# Antibody Fv variants against a bacterial HTH marR-type domain-containing protein

Target sequence: MKSSSNSNISSLESHLGFWLRFVSNHVSTQFSIQIEKEGVSISEWVALRHLFQSTESSTAELISALGMTKGAASKVVSRLEEKLYVKRVSNQVDKREQLLTLTSAGKAIVPRLATLADQNDAAFFECLSQSKRDALMGLLKEIATVHQLKKLPVD

Starting Fv, numbered sequentially along its heavy (H:) and light (L:) chains: VH: EVQLVQSGAEVKKPGESLKISCKGSGYTAADLWVGWVRQMPGKGLEWMGIIIVEDSITRYSPSFQGQVTISADKSITTAYLQWSSLKASDTAMYYCARVNVSRKWAQDHWGQGTLVTVSS VL: DIVMTQTPLSSPVTLGQPASISCRSSQSLKFGNSNNDFYWLQQRPGQPPRLLIYETSKRYSGVPDRFSGSGAGTDFTLKISRVEAEDVGVYYCMQTLKSPYTFGGGTKVEIK

A model of the two together, with the target as the first chain:
Amino acid sequence: MKSSSNSNISSLESHLGFWLRFVSNHVSTQFSIQIEKEGVSISEWVALRHLFQSTESSTAELISALGMTKGAASKVVSRLEEKLYVKRVSNQVDKREQLLTLTSAGKAIVPRLATLADQNDAAFFECLSQSKRDALMGLLKEIATVHQLKKLPVD
Amino acid sequence: EVQLVQSGAEVKKPGESLKISCKGSGYTAADLWVGWVRQMPGKGLEWMGIIIVEDSITRYSPSFQGQVTISADKSITTAYLQWSSLKASDTAMYYCARVNVSRKWAQDHWGQGTLVTVSS
Amino acid sequence: DIVMTQTPLSSPVTLGQPASISCRSSQSLKFGNSNNDFYWLQQRPGQPPRLLIYETSKRYSGVPDRFSGSGAGTDFTLKISRVEAEDVGVYYCMQTLKSPYTFGGGTKVEIK
């Protein structure tokens, strides 16, 4: 069979991947707008959240836990240090390793940003019933498990 | 009601040490970020540095790094600006200001200023 | 360092007339789509500075509505719609996007 028609190409809208990306991009963009008012990028938020939960972290642990490149992590840490949300402490045993921890300002801003994250998620998905939200979550987690997805979204 | 109250005017000679203070009333140490600003006679404002009182973490403008010491005593919610050896060129008005982290580092409360005069 | 350049250096104004002050930064002050790291301060004669405008356009508590701020990126403006005697003083712009925090050189508003 030989068709020269462009109608033989599947539309982008026929793919689940298109719709997942479309919704995810809009969720992320809206959240970015909200936290930028607080002076924080999405990648900085992800790092701040990790440090809030972990108390201290090496740069290597941050790279590993969040799936960042070394260059991306370095830029994020530098910006957070410039804003006085994060401080470095030298490892007394291994001077090549630096430990990262939150300042008091970093500890104060994380709950505020977490509230914005919760509100943003609710705003996008509250149009679905609880049962539909639960089903959607289950399907996404099943796909992530089957494909062994590890890298967290940072943008 | 929040206030920043600075120590009184100082008249000093070159080579003398000096420590001036900025006390925050109505603040907790965690909410008190103090910026120091210099205003030389007839001149504009210059940012000198900042301290997080709770953590005693400082950041200096490169122009003032090594020239002054910024410190704090969190038990009395007080920040300090300190010289080990004053120069005549240190003659200026010095202000402290609260840096409001929730408002993107806005300097929303200012002390009354401390005039430092250094002359032979 | 981000350099903040104000114009004019001096603005003599007749009472009741408008004044406009410009501030240009050497680098964009945008963070994403936000211009929230920009401020105007007022220093009346013999007084400490006080916060006038924050986040480019928001009036601080107690600031009269004759003061308005606008701008984005590298170009920012403070306007006083009708200058009053108590508006005499020096106005400074300031940025906190990047350390060291920097001020403009000041604009003196005076009544002629």

All structures and binding effects described here were computed, not measured.

## CDR-H2 and the surrounding loops

Carrying H:I57T, candidate 1 was predicted to bind worse than the parent sequence, at this point the starting Fv. H:Ile57 in CDR-H2 had rested against target Lys87 and Thr103. The variant could not be placed reliably, but the smaller, more polar threonine probably offered less nonpolar surface there.

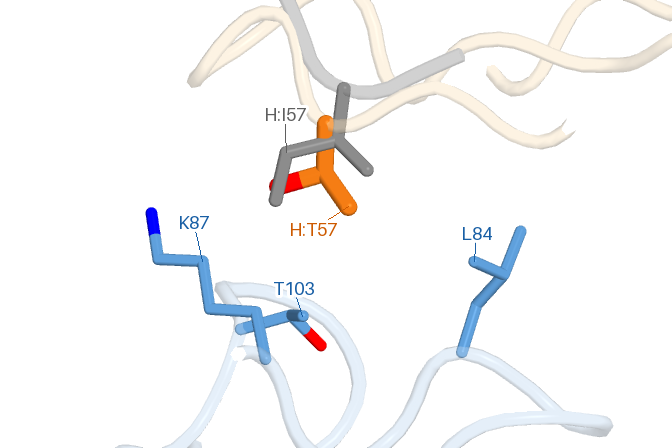
H:I57T, with the old side chain gray, the new one orange, and target Leu84, Lys87 and Thr103 blue. In every panel, a dashed line is a polar contact in that particular model; the description keeps to bonds found in a majority of the models.

Given H:D55N and L:N36E, predicted binding of candidate 2 dropped. H:Asp55 in CDR-H2 had hydrogen-bonded to the backbone and side chain of target Ser104, and L:Asn36 in CDR-L1 to the backbone of target Lys37. Either mutation might have disturbed these bonds, though the new contacts were uncertain.

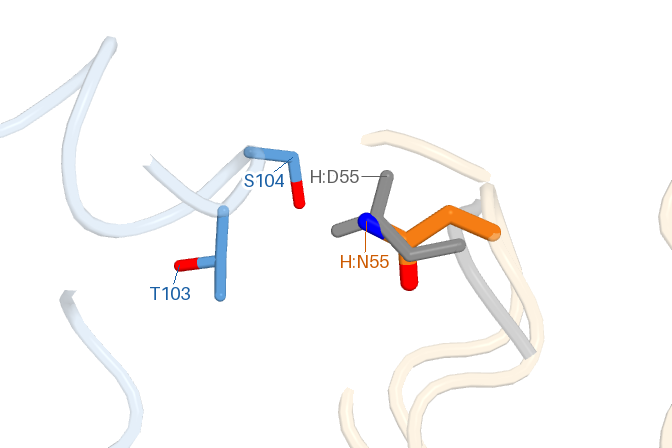
H:D55N, laid onto the earlier design's pose, beside target Thr103 and Ser104.

Candidate 3, H:W105I with L:K98R: a predicted regression from the parent sequence. H:Trp105 in CDR-H3 had lain against target Lys83 and Tyr85, whereas L:Lys98 in CDR-L3 only grazed target Glu82. Losing the broad indole ring seemed the likelier cause, but the mutations were not separated and no dependable structure emerged.

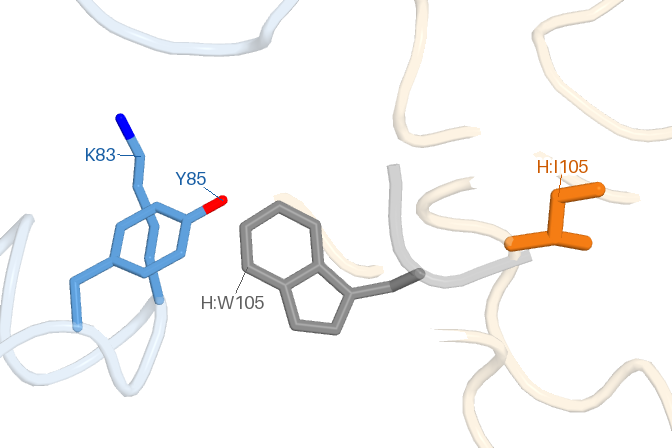
H:W105I beside target Lys83 and Tyr85.

## The face around target Ser104 and Arg112

With H:W33L and L:N36Y, candidate 4 was modelled to bind better, and it became the parent sequence. H:Trp33 in CDR-H1 had packed against target Ala105; leucine only brushed that residue and Ser104. L:Tyr36 traded the hydrogen bond to target Lys37 for a glancing contact.

These lighter contacts did not explain the gain, which may have come from the interface resettling. H:Val101 now met target Ile109, H:Trp105 hydrogen-bonded to target Tyr85, and L:Ser34 reached target Lys37.

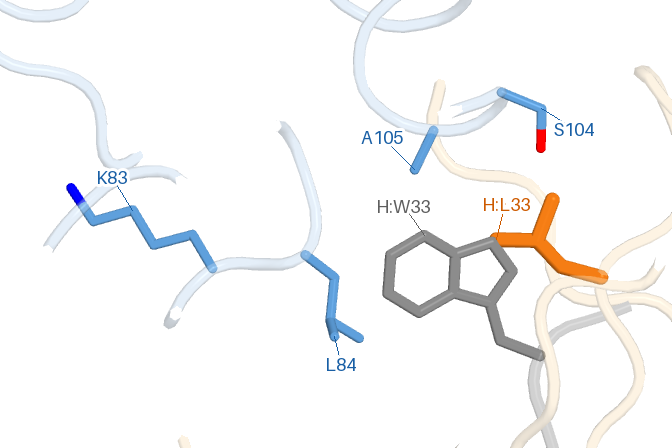
H:W33L near target Lys83, Leu84, Ser104 and Ala105.

Computed binding of candidate 5, given H:I52Q and H:E54Q, fell steeply. In CDR-H2, H:Ile52 had lightly touched target Leu84, Thr103, Ser104 and Ala105, while H:Glu54 leaned on target Ser104. No trustworthy pose was obtained, but a polar amide replacing isoleucine, the lost negative charge, or both could have been responsible.

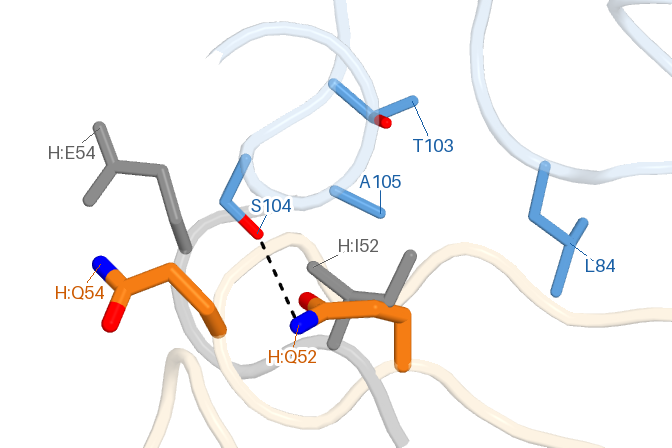
H:I52Q and H:E54Q with target Leu84, Thr103, Ser104 and Ala105.

Candidate 6, H:S102L: a large predicted improvement, carried forward. H:Ser102 in CDR-H3 had offered only a hydrogen bond from its backbone to target Arg112. Leucine kept it and also packed against target Ile109 and Arg112. Nonpolar contact with isoleucine and the arginine's aliphatic stem probably outweighed the loss of the contact between L:Ser34 and target Lys37.

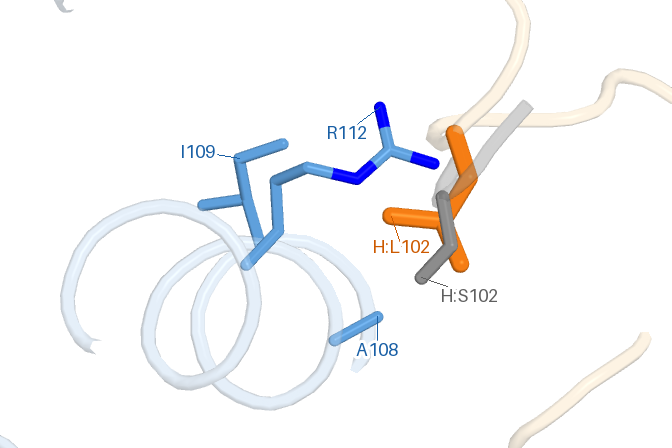
H:S102L beside target Ala108, Ile109 and Arg112.

Carrying H:D55N and H:L102S, candidate 7 was expected to bind far worse than the parent sequence. It removed the leucine just added, and neutralized H:Asp55, which by now formed a salt bridge with target Lys87. Its pose was uncertain. The return to serine alone might have explained the fall, leaving the asparagine's share unknown.

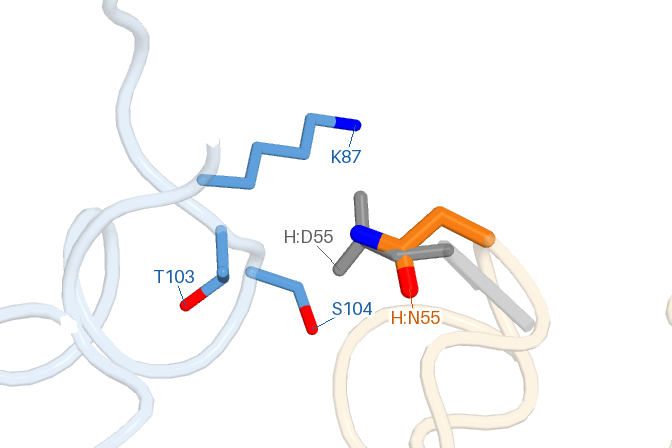
H:D55N, overlaid on the earlier design's pose, with target Lys87, Thr103 and Ser104.

## CDR-H2 and CDR-L1

Given H:I57V, predicted binding of candidate 8 stayed about level, and isoleucine was retained. Valine preserved the packing against target Lys87, while H:Ile50 picked up target Leu84 and L:Ser34 regained target Lys37. Valine resembles threonine in shape, so the earlier loss with threonine probably reflected polarity more than size.

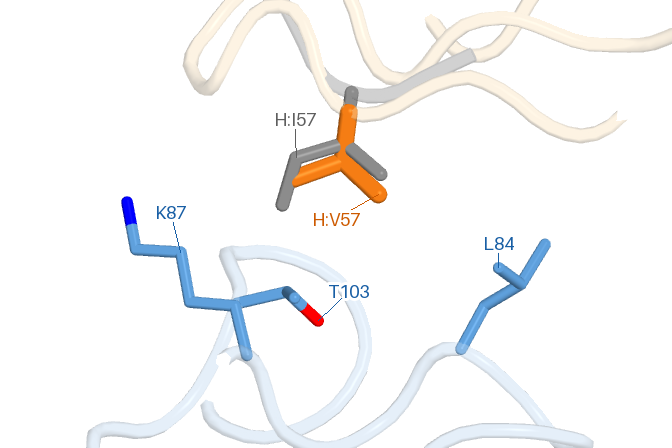
H:I57V near target Leu84, Lys87 and Thr103.

Candidate 9, L:F31H: essentially no predicted change, and not kept. L:Phe31 in CDR-L1 had covered target Glu36, Gly39 and Val40, whereas histidine made no lasting contact. Either this patch contributed little, or new packing between H:Asp55 and target Lys87 compensated.

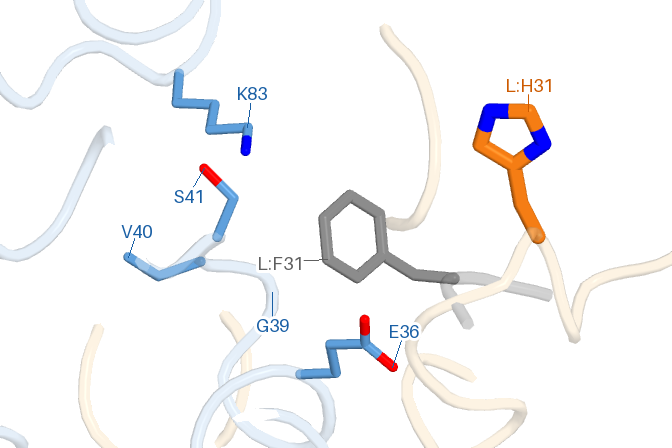
L:F31H with target Glu36, Gly39, Val40, Ser41 and Lys83.

With H:R59W and L:Y36T, candidate 10 was predicted to bind much worse. H:Arg59 in CDR-H2 had hydrogen-bonded to the backbone of target Glu81 and Glu82 and touched Leu84. Tryptophan lay against target Glu82 and Leu84 without those bonds. L:Thr36 exchanged tyrosine's packing on target Lys37 for a bond to its backbone. Losing arginine's hydrogen-bond donors was a plausible cause, although the tyrosine may also have mattered.

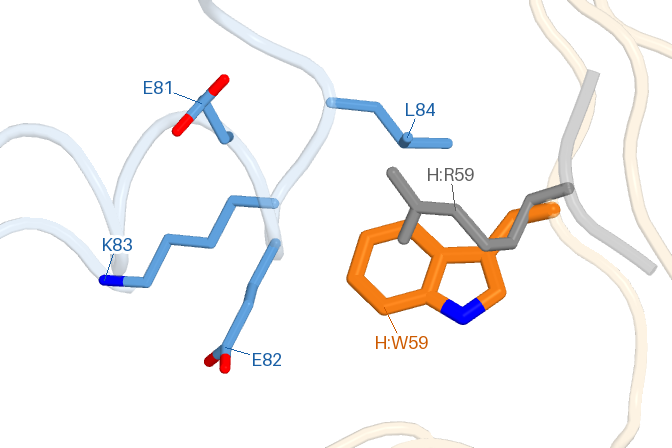
H:R59W beside target Glu81, Glu82, Lys83 and Leu84.

Modelled binding of candidate 11, given H:I57R, dropped sharply. Arginine still packed against target Lys87, as isoleucine had, so lost contact did not account for the result. Placing a positive charge beside that lysine was probably unfavorable.

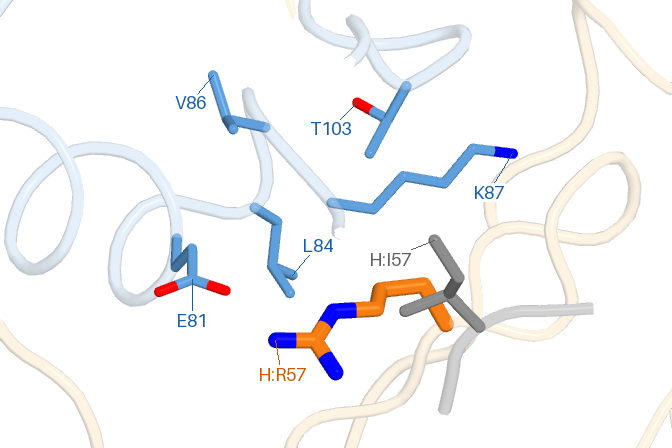
H:I57R among target Glu81, Leu84, Val86, Lys87 and Thr103.

## The patches at target Ile109 and Glu38

Candidate 12, H:L102W with L:Y36R: a large predicted regression. Tryptophan touched target Ala108 and Arg112 but lost leucine's contact with Ile109 and the backbone hydrogen bond. Nearby, H:Val101 and H:Trp105 both lost target Ala105, suggesting that the bulky ring displaced CDR-H3. L:Arg36 replaced packing against target Lys37 with a bond to its backbone and contact with Glu38 and Gly39; its own effect could not be separated.

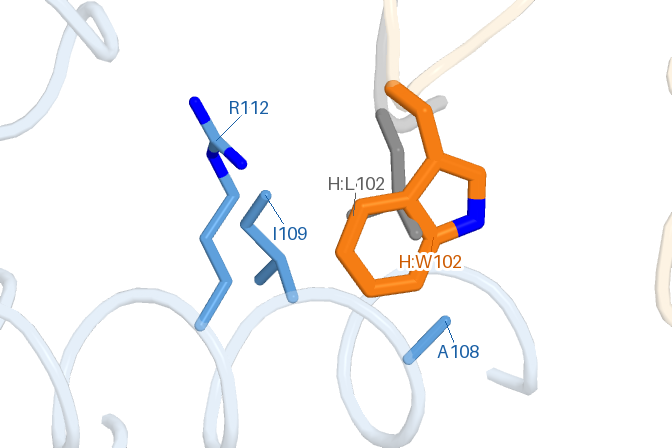
H:L102W beside target Ala108, Ile109 and Arg112.

Carrying L:D37F, candidate 13 was computed to bind better and became the parent sequence. L:Asp37 in CDR-L1 had made no stable target contact, whereas phenylalanine settled against target Glu38 and Gly39. H:Lys104 gained a salt bridge to target Glu38, though it also approached the like-charged Arg112 and lost a hydrogen bond to the Lys37 backbone. Both the added ring and the removal of a negative charge near a glutamate may have helped.

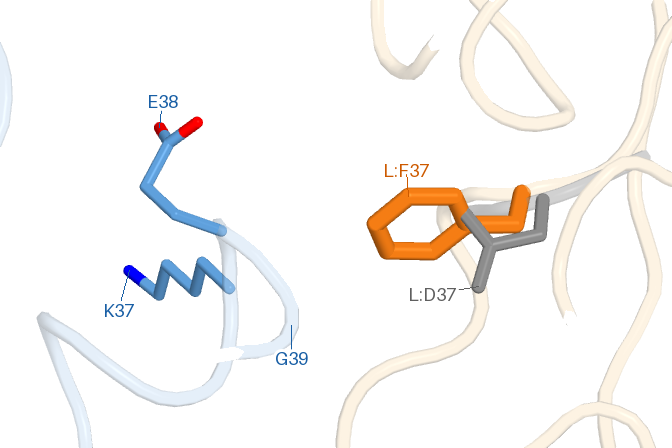
L:D37F with target Lys37, Glu38 and Gly39.

## CDR-H2 at target Lys87

Given H:D55W, predicted binding of candidate 14 fell far below that of the parent sequence. Tryptophan retained aspartate's packing against target Lys87 and Thr103, but lost the salt bridge to Lys87 and the hydrogen bonds to Ser104. This suggested that the site depended on polar interactions that bulk could not replace.

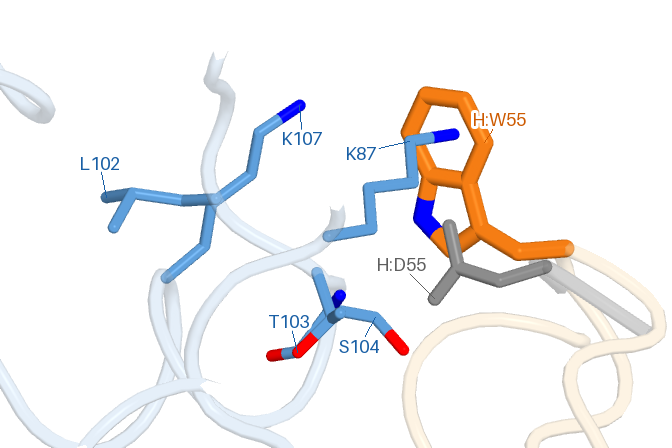
H:D55W among target Lys87, Leu102, Thr103, Ser104 and Lys107.

Candidate 15, H:I57D with L:G32A: a large predicted regression. H:Ile57 had rested on target Lys87, and L:Gly32 in CDR-L1 had skimmed target Glu36. The variant's placement was unreliable. The result fitted a nonpolar preference at H:57 despite the nearby lysine, though alanine could also have strained the light-chain loop.

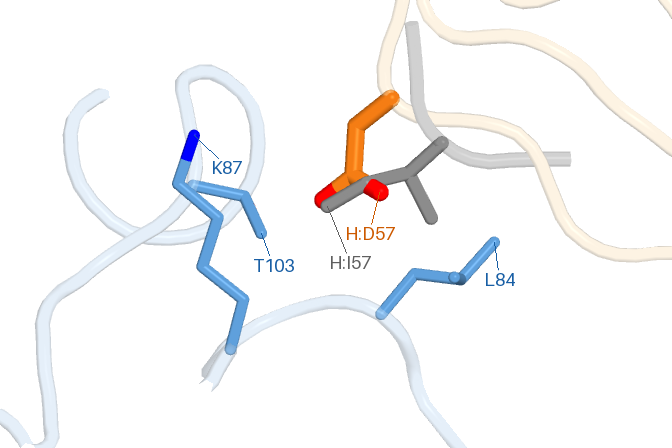
H:I57D near target Leu84, Lys87 and Thr103.

## The whole interface

Candidate 13 was the best overall, combining H:W33L, H:S102L, L:N36Y and L:D37F. It was predicted to bind far better than the starting Fv, with a confidently modelled interface.

Final sequence: VH: EVQLVQSGAEVKKPGESLKISCKGSGYTAADLLVGWVRQMPGKGLEWMGIIIVEDSITRYSPSFQGQVTISADKSITTAYLQWSSLKASDTAMYYCARVNVLRKWAQDHWGQGTLVTVSS VL: DIVMTQTPLSSPVTLGQPASISCRSSQSLKFGNSNYFFYWLQQRPGQPPRLLIYETSKRYSGVPDRFSGSGAGTDFTLKISRVEAEDVGVYYCMQTLKSPYTFGGGTKVEIK

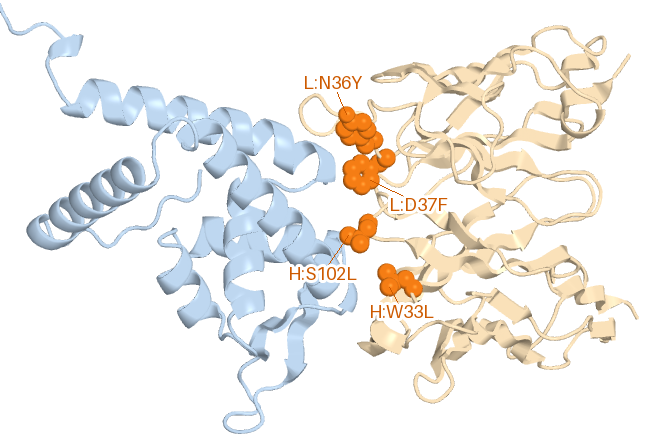
The final complex, with the target pale blue, the binder pale orange, and side chains differing from the start as orange spheres.

In CDR-H3, the predictions favored leucine at H:102, a medium-sized nonpolar side chain against target Ile109 and Arg112. In CDR-H2, they favored aspartate at H:55, linking target Lys87 and Ser104, and isoleucine or valine at H:57. In CDR-L1, they favored phenylalanine at L:37 over target Glu38 and Gly39, while L:31 tolerated histidine.

Support was less direct for residues changed only in pairs: H:Trp105 against target Tyr85, H:Arg59 at the target Glu81 backbone, H:Ile52 and H:Glu54 by target Thr103 and Ser104, and H:Leu33 together with L:Tyr36. The predictions argued against polar or charged residues at H:57, serine and probably tryptophan at H:102, and exchanging hydrogen bonds for aromatic bulk at H:55 and possibly H:59.